Nanobody design against a mycobacterial anti-sigma factor antagonist

The target was an anti-sigma factor antagonist from Mycobacteriaceae, possibly a single domain of the full protein. The site consisted of its N-terminal strand and a neighboring helix, which together present hydrophobic side chains alongside several acidic ones.

Target sequence: MNLILDLDATARSATLRIDGDLDFATTRELTATVTELLRDQPALRHLHLDFADLTFCDSVGLSGLLLVRRRTARVGIQLHLANRPGHLERILDVTGILEHLTSRPEVTTRRGPGQADEGTG

The starting binder was a 126-residue nanobody: QVQLVESGGGSVQAGGSLRLSCAASGNTSSIKIMGWFRQAPGKEREGVAALNVDIGLKYYADSVKGRFTVSLDNAKNTVYLQMNSLKPEDTALYYCAARRRSSLLGLLDPGQYDYWGQGTQVTVSA

Structure prediction before any mutation:
Amino acid sequence: MNLILDLDATARSATLRIDGDLDFATTRELTATVTELLRDQPALRHLHLDFADLTFCDSVGLSGLLLVRRRTARVGIQLHLANRPGHLERILDVTGILEHLTSRPEVTTRRGPGQADEGTG
Amino acid sequence: QVQLVESGGGSVQAGGSLRLSCAASGNTSSIKIMGWFRQAPGKEREGVAALNVDIGLKYYADSVKGRFTVSLDNAKNTVYLQMNSLKPEDTALYYCAARRRSSLLGLLDPGQYDYWGQGTQVTVSA
């Protein structure tokens, strides 16, 4: 799997183009890259995963996308899944998770009325 | 200690292609990111492309996107820069560089790289 990164600081946007398979052998590369990117780019607001060259995705790959969604949502970053090939569309349709993966993030620090956790924070 | 040796430079007409090679030797398992840089006469050294060797992440300067491709041959510990559609503006001394950290900060920043080659000249005539 090859990942090609493109950064657009003006748009506060990053794009990762995924070339090859997203499976048990490669998913960690994607999730590790996202973790480093979010740490290194604190101003980021949009992450685009570009699947135009995606050749295969299995259940481990799908779990990796869910982890990416969790990590981006924690920091208020909108996740976008672009250029999805038919085989990925079918997996997302069967599992019903596309809307979840691309929904607007609910950053816990976004002035939630009456803090969900009444602790000091 | 890591040593980097570039090769494949030369002269070519505009529109032509060249492939640069960077052979890494020594403690190559410590290298996390390989980069290509260039310096034209009278200009500052600028980043061209970078590759994270563990995760296959690639990053390109805007000026070379769609024309240049970086790749890795793990079996030979060699990184390549395929340069297509060359322009006179691409004329420069090209350097291979490597760093031990996997951070995605400053992928094209020369100050973030630990090891450097001696450079190979690329000349593109009009």

Residues are numbered sequentially along each chain, without an antibody numbering scheme. All structures and effects described here were computed by a structure prediction model, and real binding may differ.

In the starting complex, the binder's CDR2 ran along the target's strand, while CDR3 reached the helix. In the framework, Tyr60 rested on target Ile4, and Lys65 formed a salt bridge with target Asp6, which also lay near the binder's like-charged Asp62. Each variant carried one mutation and was compared with the reference, meaning the best design up to that point.

1. Leu107Gln, in CDR3, made the binder much less likely to bind, by the model. Leu107 had only grazed target Leu5, yet the variant could not be placed on the target with confidence. So light a contact hardly explains the loss, though the leucine may have helped hold the loop in shape.

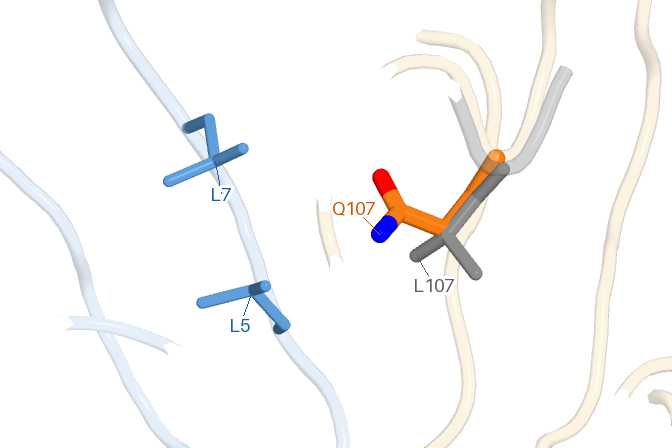
Leu107Gln beside target Leu5 and Leu7, with the old side chain in gray, the new one in orange and target residues in blue. In every panel, a dashed line is a polar contact in that particular model; the discussion ignores those that don't recur across predictions.

2. Tyr59Asn, in CDR2, was strongly disfavored by the calculation. The tyrosine had lain against target Leu5 and Leu7, and no reliable binding arrangement emerged with asparagine. A short, polar side chain was probably unable to cover these leucines.

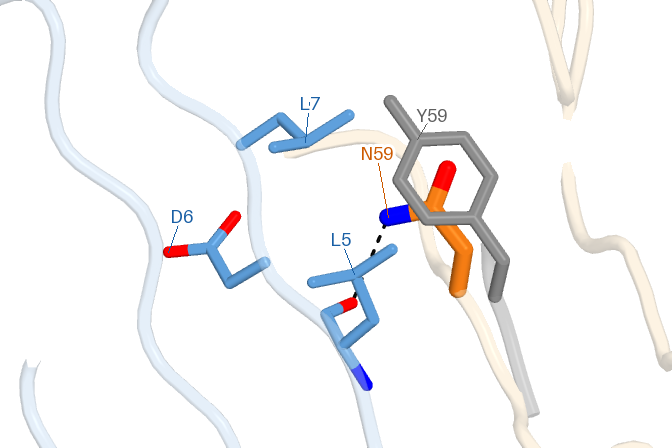
Tyr59Asn with target Leu5, Asp6 and Leu7.

3. Leu105Tyr, in CDR3, left the modelled interaction about as strong as before. Leucine had packed against target Asp40, whereas tyrosine only brushed it. That contact seemed to matter little, and the starting design remained the reference.

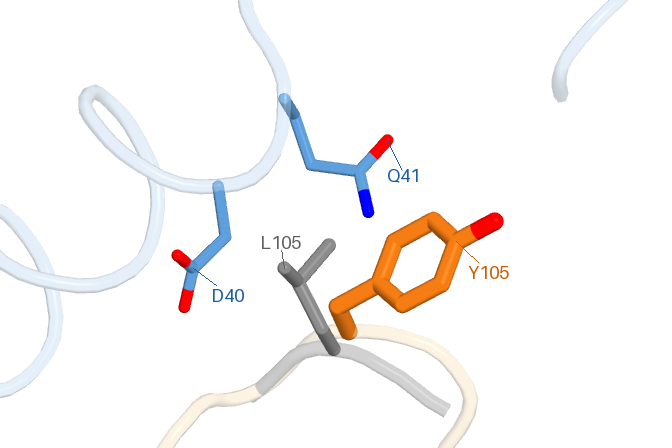
Leu105Tyr near target Asp40 and Gln41.

4. With Leu104Asn, in CDR3, the modelled interaction became far weaker. Leu104 had nestled against Glu36 and Leu37 of the target helix and made a backbone hydrogen bond to Asp40; the variant's placement was uncertain. Asparagine keeps the same backbone groups, so the missing hydrophobic side chain was the likelier cause.

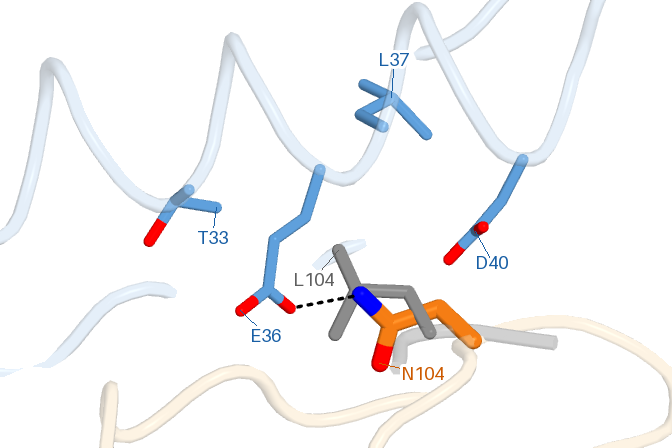
Leu104Asn with target Thr33, Glu36, Leu37 and Asp40.

5. Lys58Val, in CDR2, was disfavored by the calculation. Lys58 had formed backbone-to-backbone hydrogen bonds with target Leu3 and Leu5, as paired strands do, and the model found no convincing complex with valine. Valine generally suits strands, so those bonds did not explain the result. Its short, branched side chain may have fitted the adjacent surface poorly.

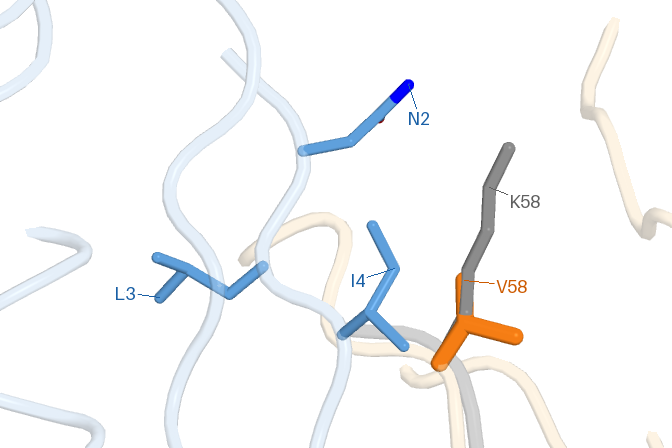
Lys58Val alongside target Asn2, Leu3 and Ile4.

6. Leu57Ile, in CDR2, lowered the predicted likelihood of binding. Leu57 had packed against target Leu3 and Leu5, while the isoleucine variant had no dependable docking position. The two residues are equally large and similarly hydrophobic, which suggested that branching next to the backbone was the wrong shape here.

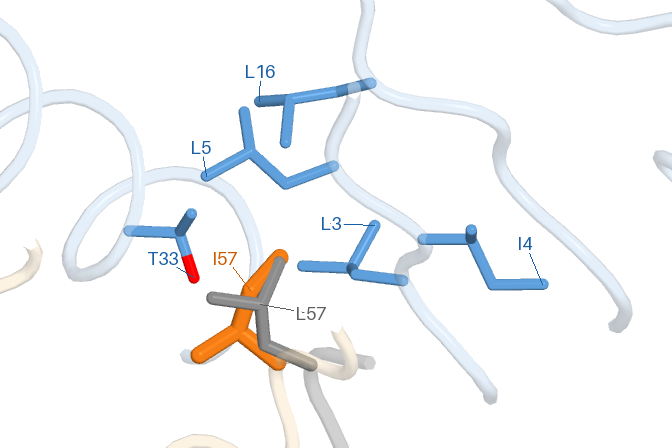
Leu57Ile among target Leu3, Ile4, Leu5, Leu16 and Thr33.

7. Ile55Leu, in CDR2, made the binder much more likely to bind, by the model. Both side chains packed against Thr33 on the target helix, so no new partner accounted for the gain. Leucine branches one carbon farther from the backbone and may have settled more comfortably on the helix. This variant became the reference.

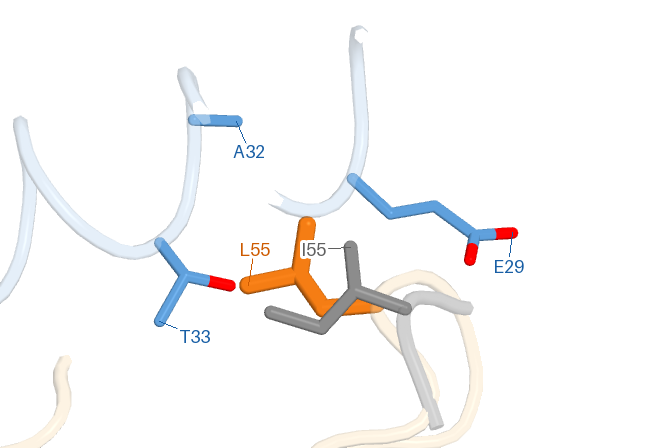
Ile55Leu facing target Glu29, Ala32 and Thr33.

8. Leu55Asn weakened the modelled interaction sharply. The leucine had rested on target Thr33, and with asparagine the complex was no longer confidently predicted. Asparagine has roughly leucine's outline but ends in a polar amide, implying that the position needed nonpolar character as well as shape.

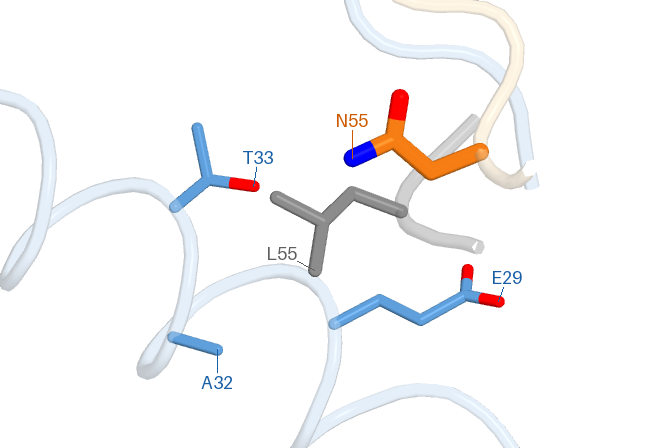
Leu55Asn with target Glu29, Ala32 and Thr33.

9. The calculation heavily disfavored Leu104Glu. Where leucine had contacted target Glu36, Leu37 and Asp40, glutamate gave no trustworthy pose. It removed a hydrophobic partner for Leu37 and would have brought a negative charge near two acidic residues, either of which could have contributed.

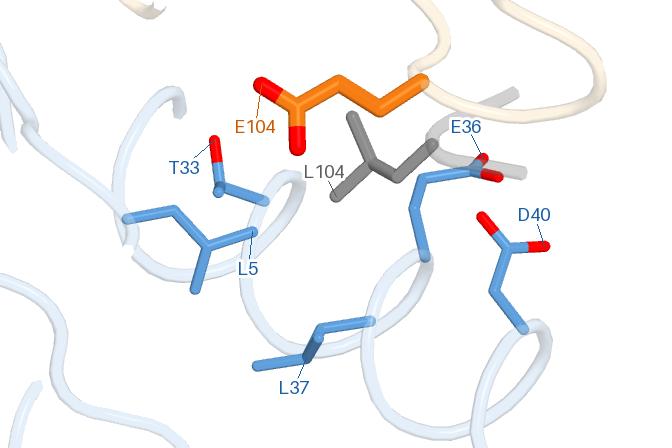
Leu104Glu amid target Leu5, Thr33, Glu36, Leu37 and Asp40.

10. Leu104Arg also left the binder far less likely to bind, by the model. Arginine might in principle have paired with target Glu36 or Asp40, but leucine's contacts gave way to an uncertain placement. With a neutral amide and both charges all faring badly, the simplest inference was that this position depended on hydrophobic packing against Leu37 and the nonpolar stem of Glu36.

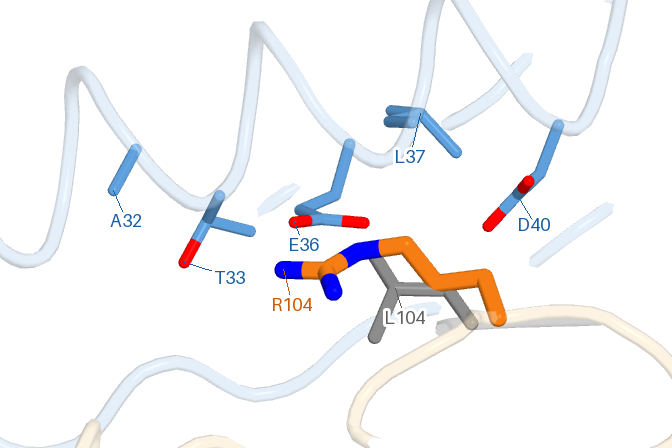
Leu104Arg, with the variant laid onto the earlier design's pose, near target Ala32, Thr33, Glu36, Leu37 and Asp40.

11. Lys58Met strengthened the modelled interaction. In the current reference, the lysine lay against target Asn2 and Ile4 while its backbone bonded to Leu3 and Leu5, and methionine kept all of this. Unlike valine, it preserved a long, unbranched side chain, and shedding the charge may have made that packing more favorable. Met58 was carried forward together with Leu55.

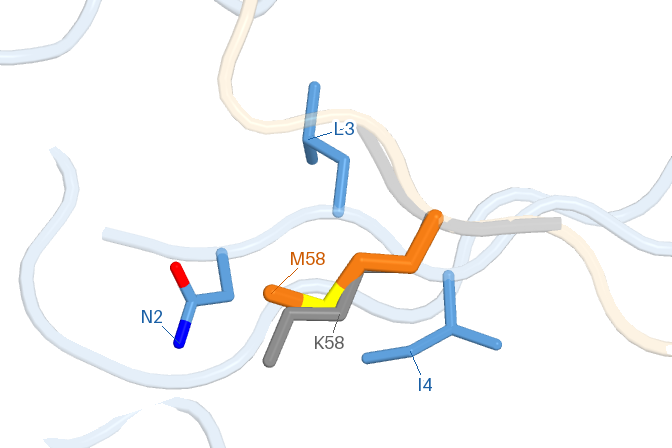
Lys58Met beside target Asn2, Leu3 and Ile4.

12. Leu105Arg made no appreciable difference to predicted binding. Arginine packed against target Asp40 as leucine had, without forming a salt bridge, and the binder's Leu104 gained a packing contact with Asp40 too. Taken with the tyrosine result, this suggested a tolerant position, and the reference kept Leu105.

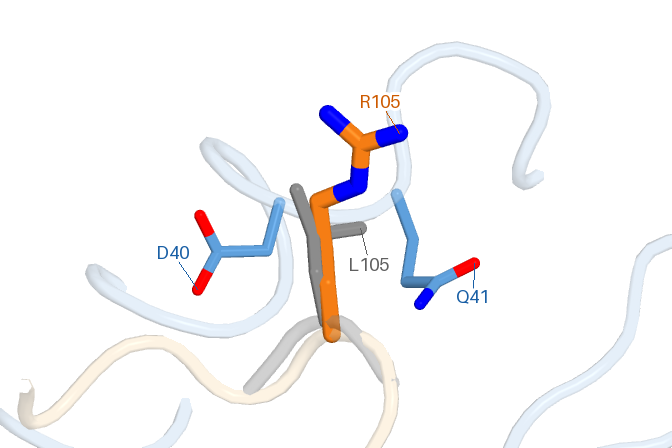
Leu105Arg near target Asp40 and Gln41.

13. Tyr59Met was neither favored nor disfavored by the calculation. Tyrosine had covered target Leu5 and Leu7, while methionine reached only Leu7. Given the earlier loss with asparagine, a sizeable hydrophobic side chain appeared to matter more than an aromatic ring. Tyr59 stayed in the reference.

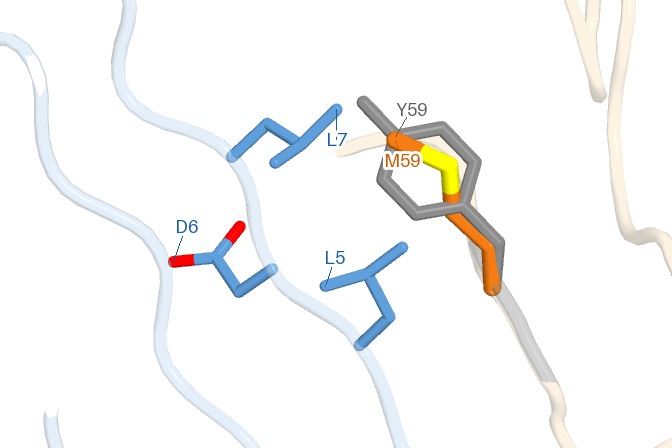
Tyr59Met with target Leu5, Asp6 and Leu7.

14. With Leu55Met, the predicted likelihood of binding fell steeply. Leu55 in the reference now touched both Ala32 and Thr33 of the target, but methionine kept only Thr33, and the binder's Leu57 lost its own contact with that threonine. The unbranched side chain apparently failed to reproduce the joint fit of the two leucines.

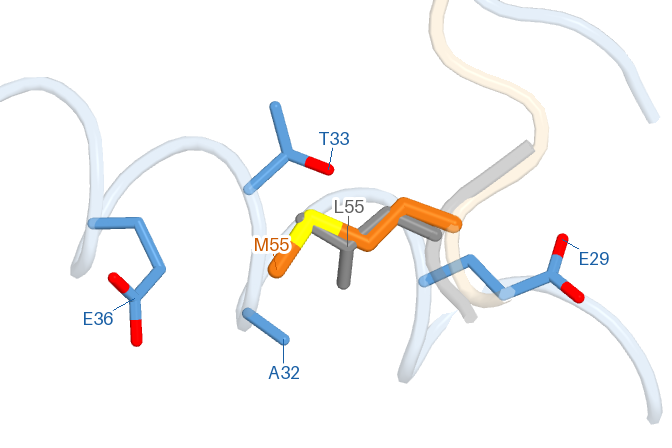
Leu55Met against target Glu29, Ala32, Thr33 and Glu36.

15. Leu55Phe made the modelled interaction much weaker. The ring kept leucine's contact with target Ala32 but exchanged Thr33 for Glu36, and binder Leu57 again parted from Thr33. The larger side chain may have shifted the loop against the helix. Since isoleucine, methionine and phenylalanine all trailed leucine, hydrophobicity alone seemed insufficient here.

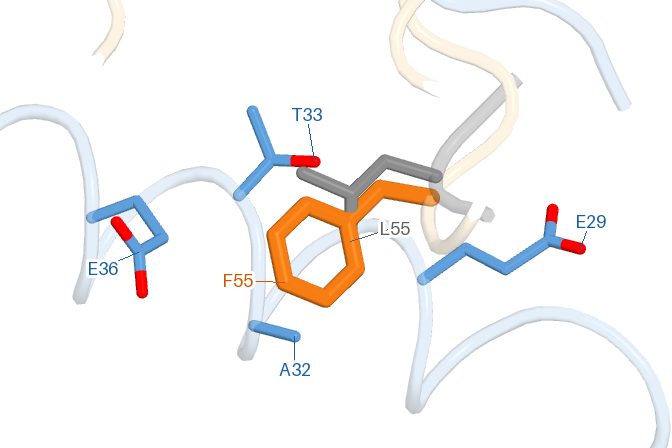
Leu55Phe against target Glu29, Ala32, Thr33 and Glu36.

16. Gly56Asn, in CDR2, was favored by the calculation. Glycine had offered only a backbone hydrogen bond to target Leu3. Asparagine retained it, and also packed against and hydrogen-bonded to target Glu29. The gain plausibly came from letting one residue engage both strand and helix, and this variant became the reference.

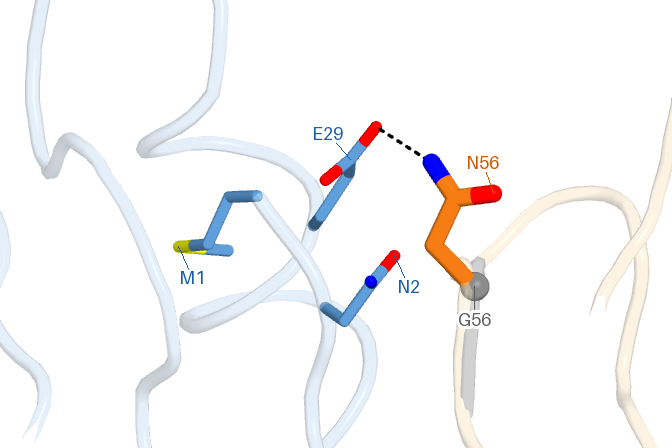
Gly56Asn with target Met1, Asn2 and Glu29.

17. After Gly111Ala, in CDR3, the binder was about equally likely to bind, by the model. Neither residue made a consistent contact with the target, so the added methyl group presumably had nothing to engage. The mutation was not carried forward.

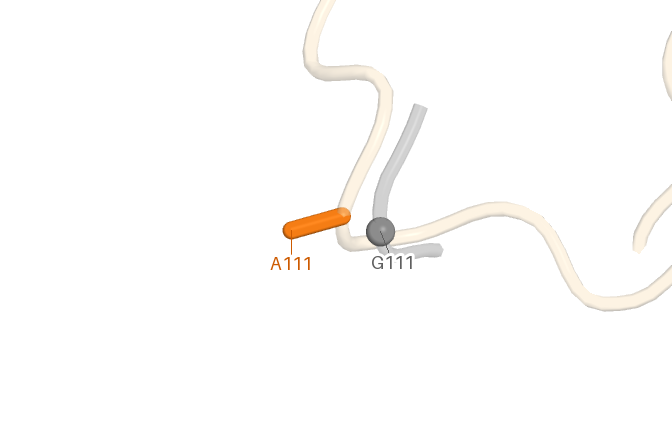
Gly111Ala, with no target residue close enough to be drawn.

The best design overall was variant 16, combining Ile55Leu, Gly56Asn and Lys58Met, all in CDR2. It was far more likely to bind than the starting design, by the model, and its interface was predicted with confidence.

Final sequence: QVQLVESGGGSVQAGGSLRLSCAASGNTSSIKIMGWFRQAPGKEREGVAALNVDLNLMYYADSVKGRFTVSLDNAKNTVYLQMNSLKPEDTALYYCAARRRSSLLGLLDPGQYDYWGQGTQVTVSA

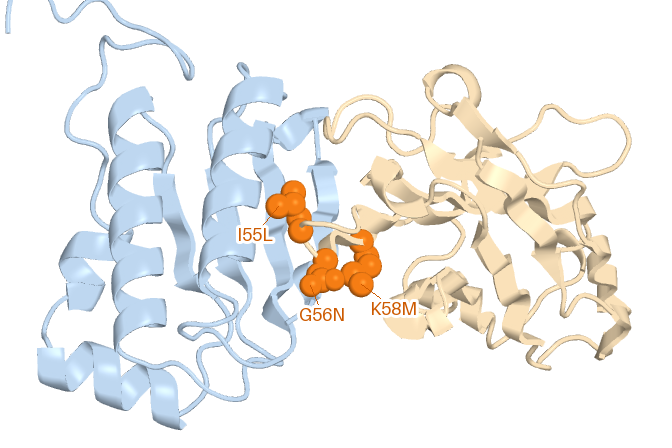
The whole final complex, with the target in pale blue, the binder in pale orange and side chains that differ from the start as orange spheres.

Against this target, the predictions favored a CDR2 that paired with the backbone of target Leu3 and Leu5 while packing against the helix. Binder position 55 needed leucine on Ala32 and Thr33, and position 57 preferred leucine to isoleucine against Leu3, Leu5 and Thr33. Between them, asparagine at 56 supplied a hydrogen bond to target Glu29. Position 58 did best with a long, uncharged methionine beside target Asn2, and position 59 accepted tyrosine or methionine over target Leu7. In CDR3, leucine was preferred at 104, against target Glu36 and Leu37, and at 107, whereas 105 and 111 tolerated the changes tried. The framework contacts with target Ile4 and Asp6 persisted but were never tested.

The calculations argued against the polar replacements tried at 55, 59, 104 and 107, against either charge at 104 despite its acidic neighbors, and against the beta-branched residues tried at 55, 57 and 58. Above all, they favored hydrophobic side chains of closely matched shape.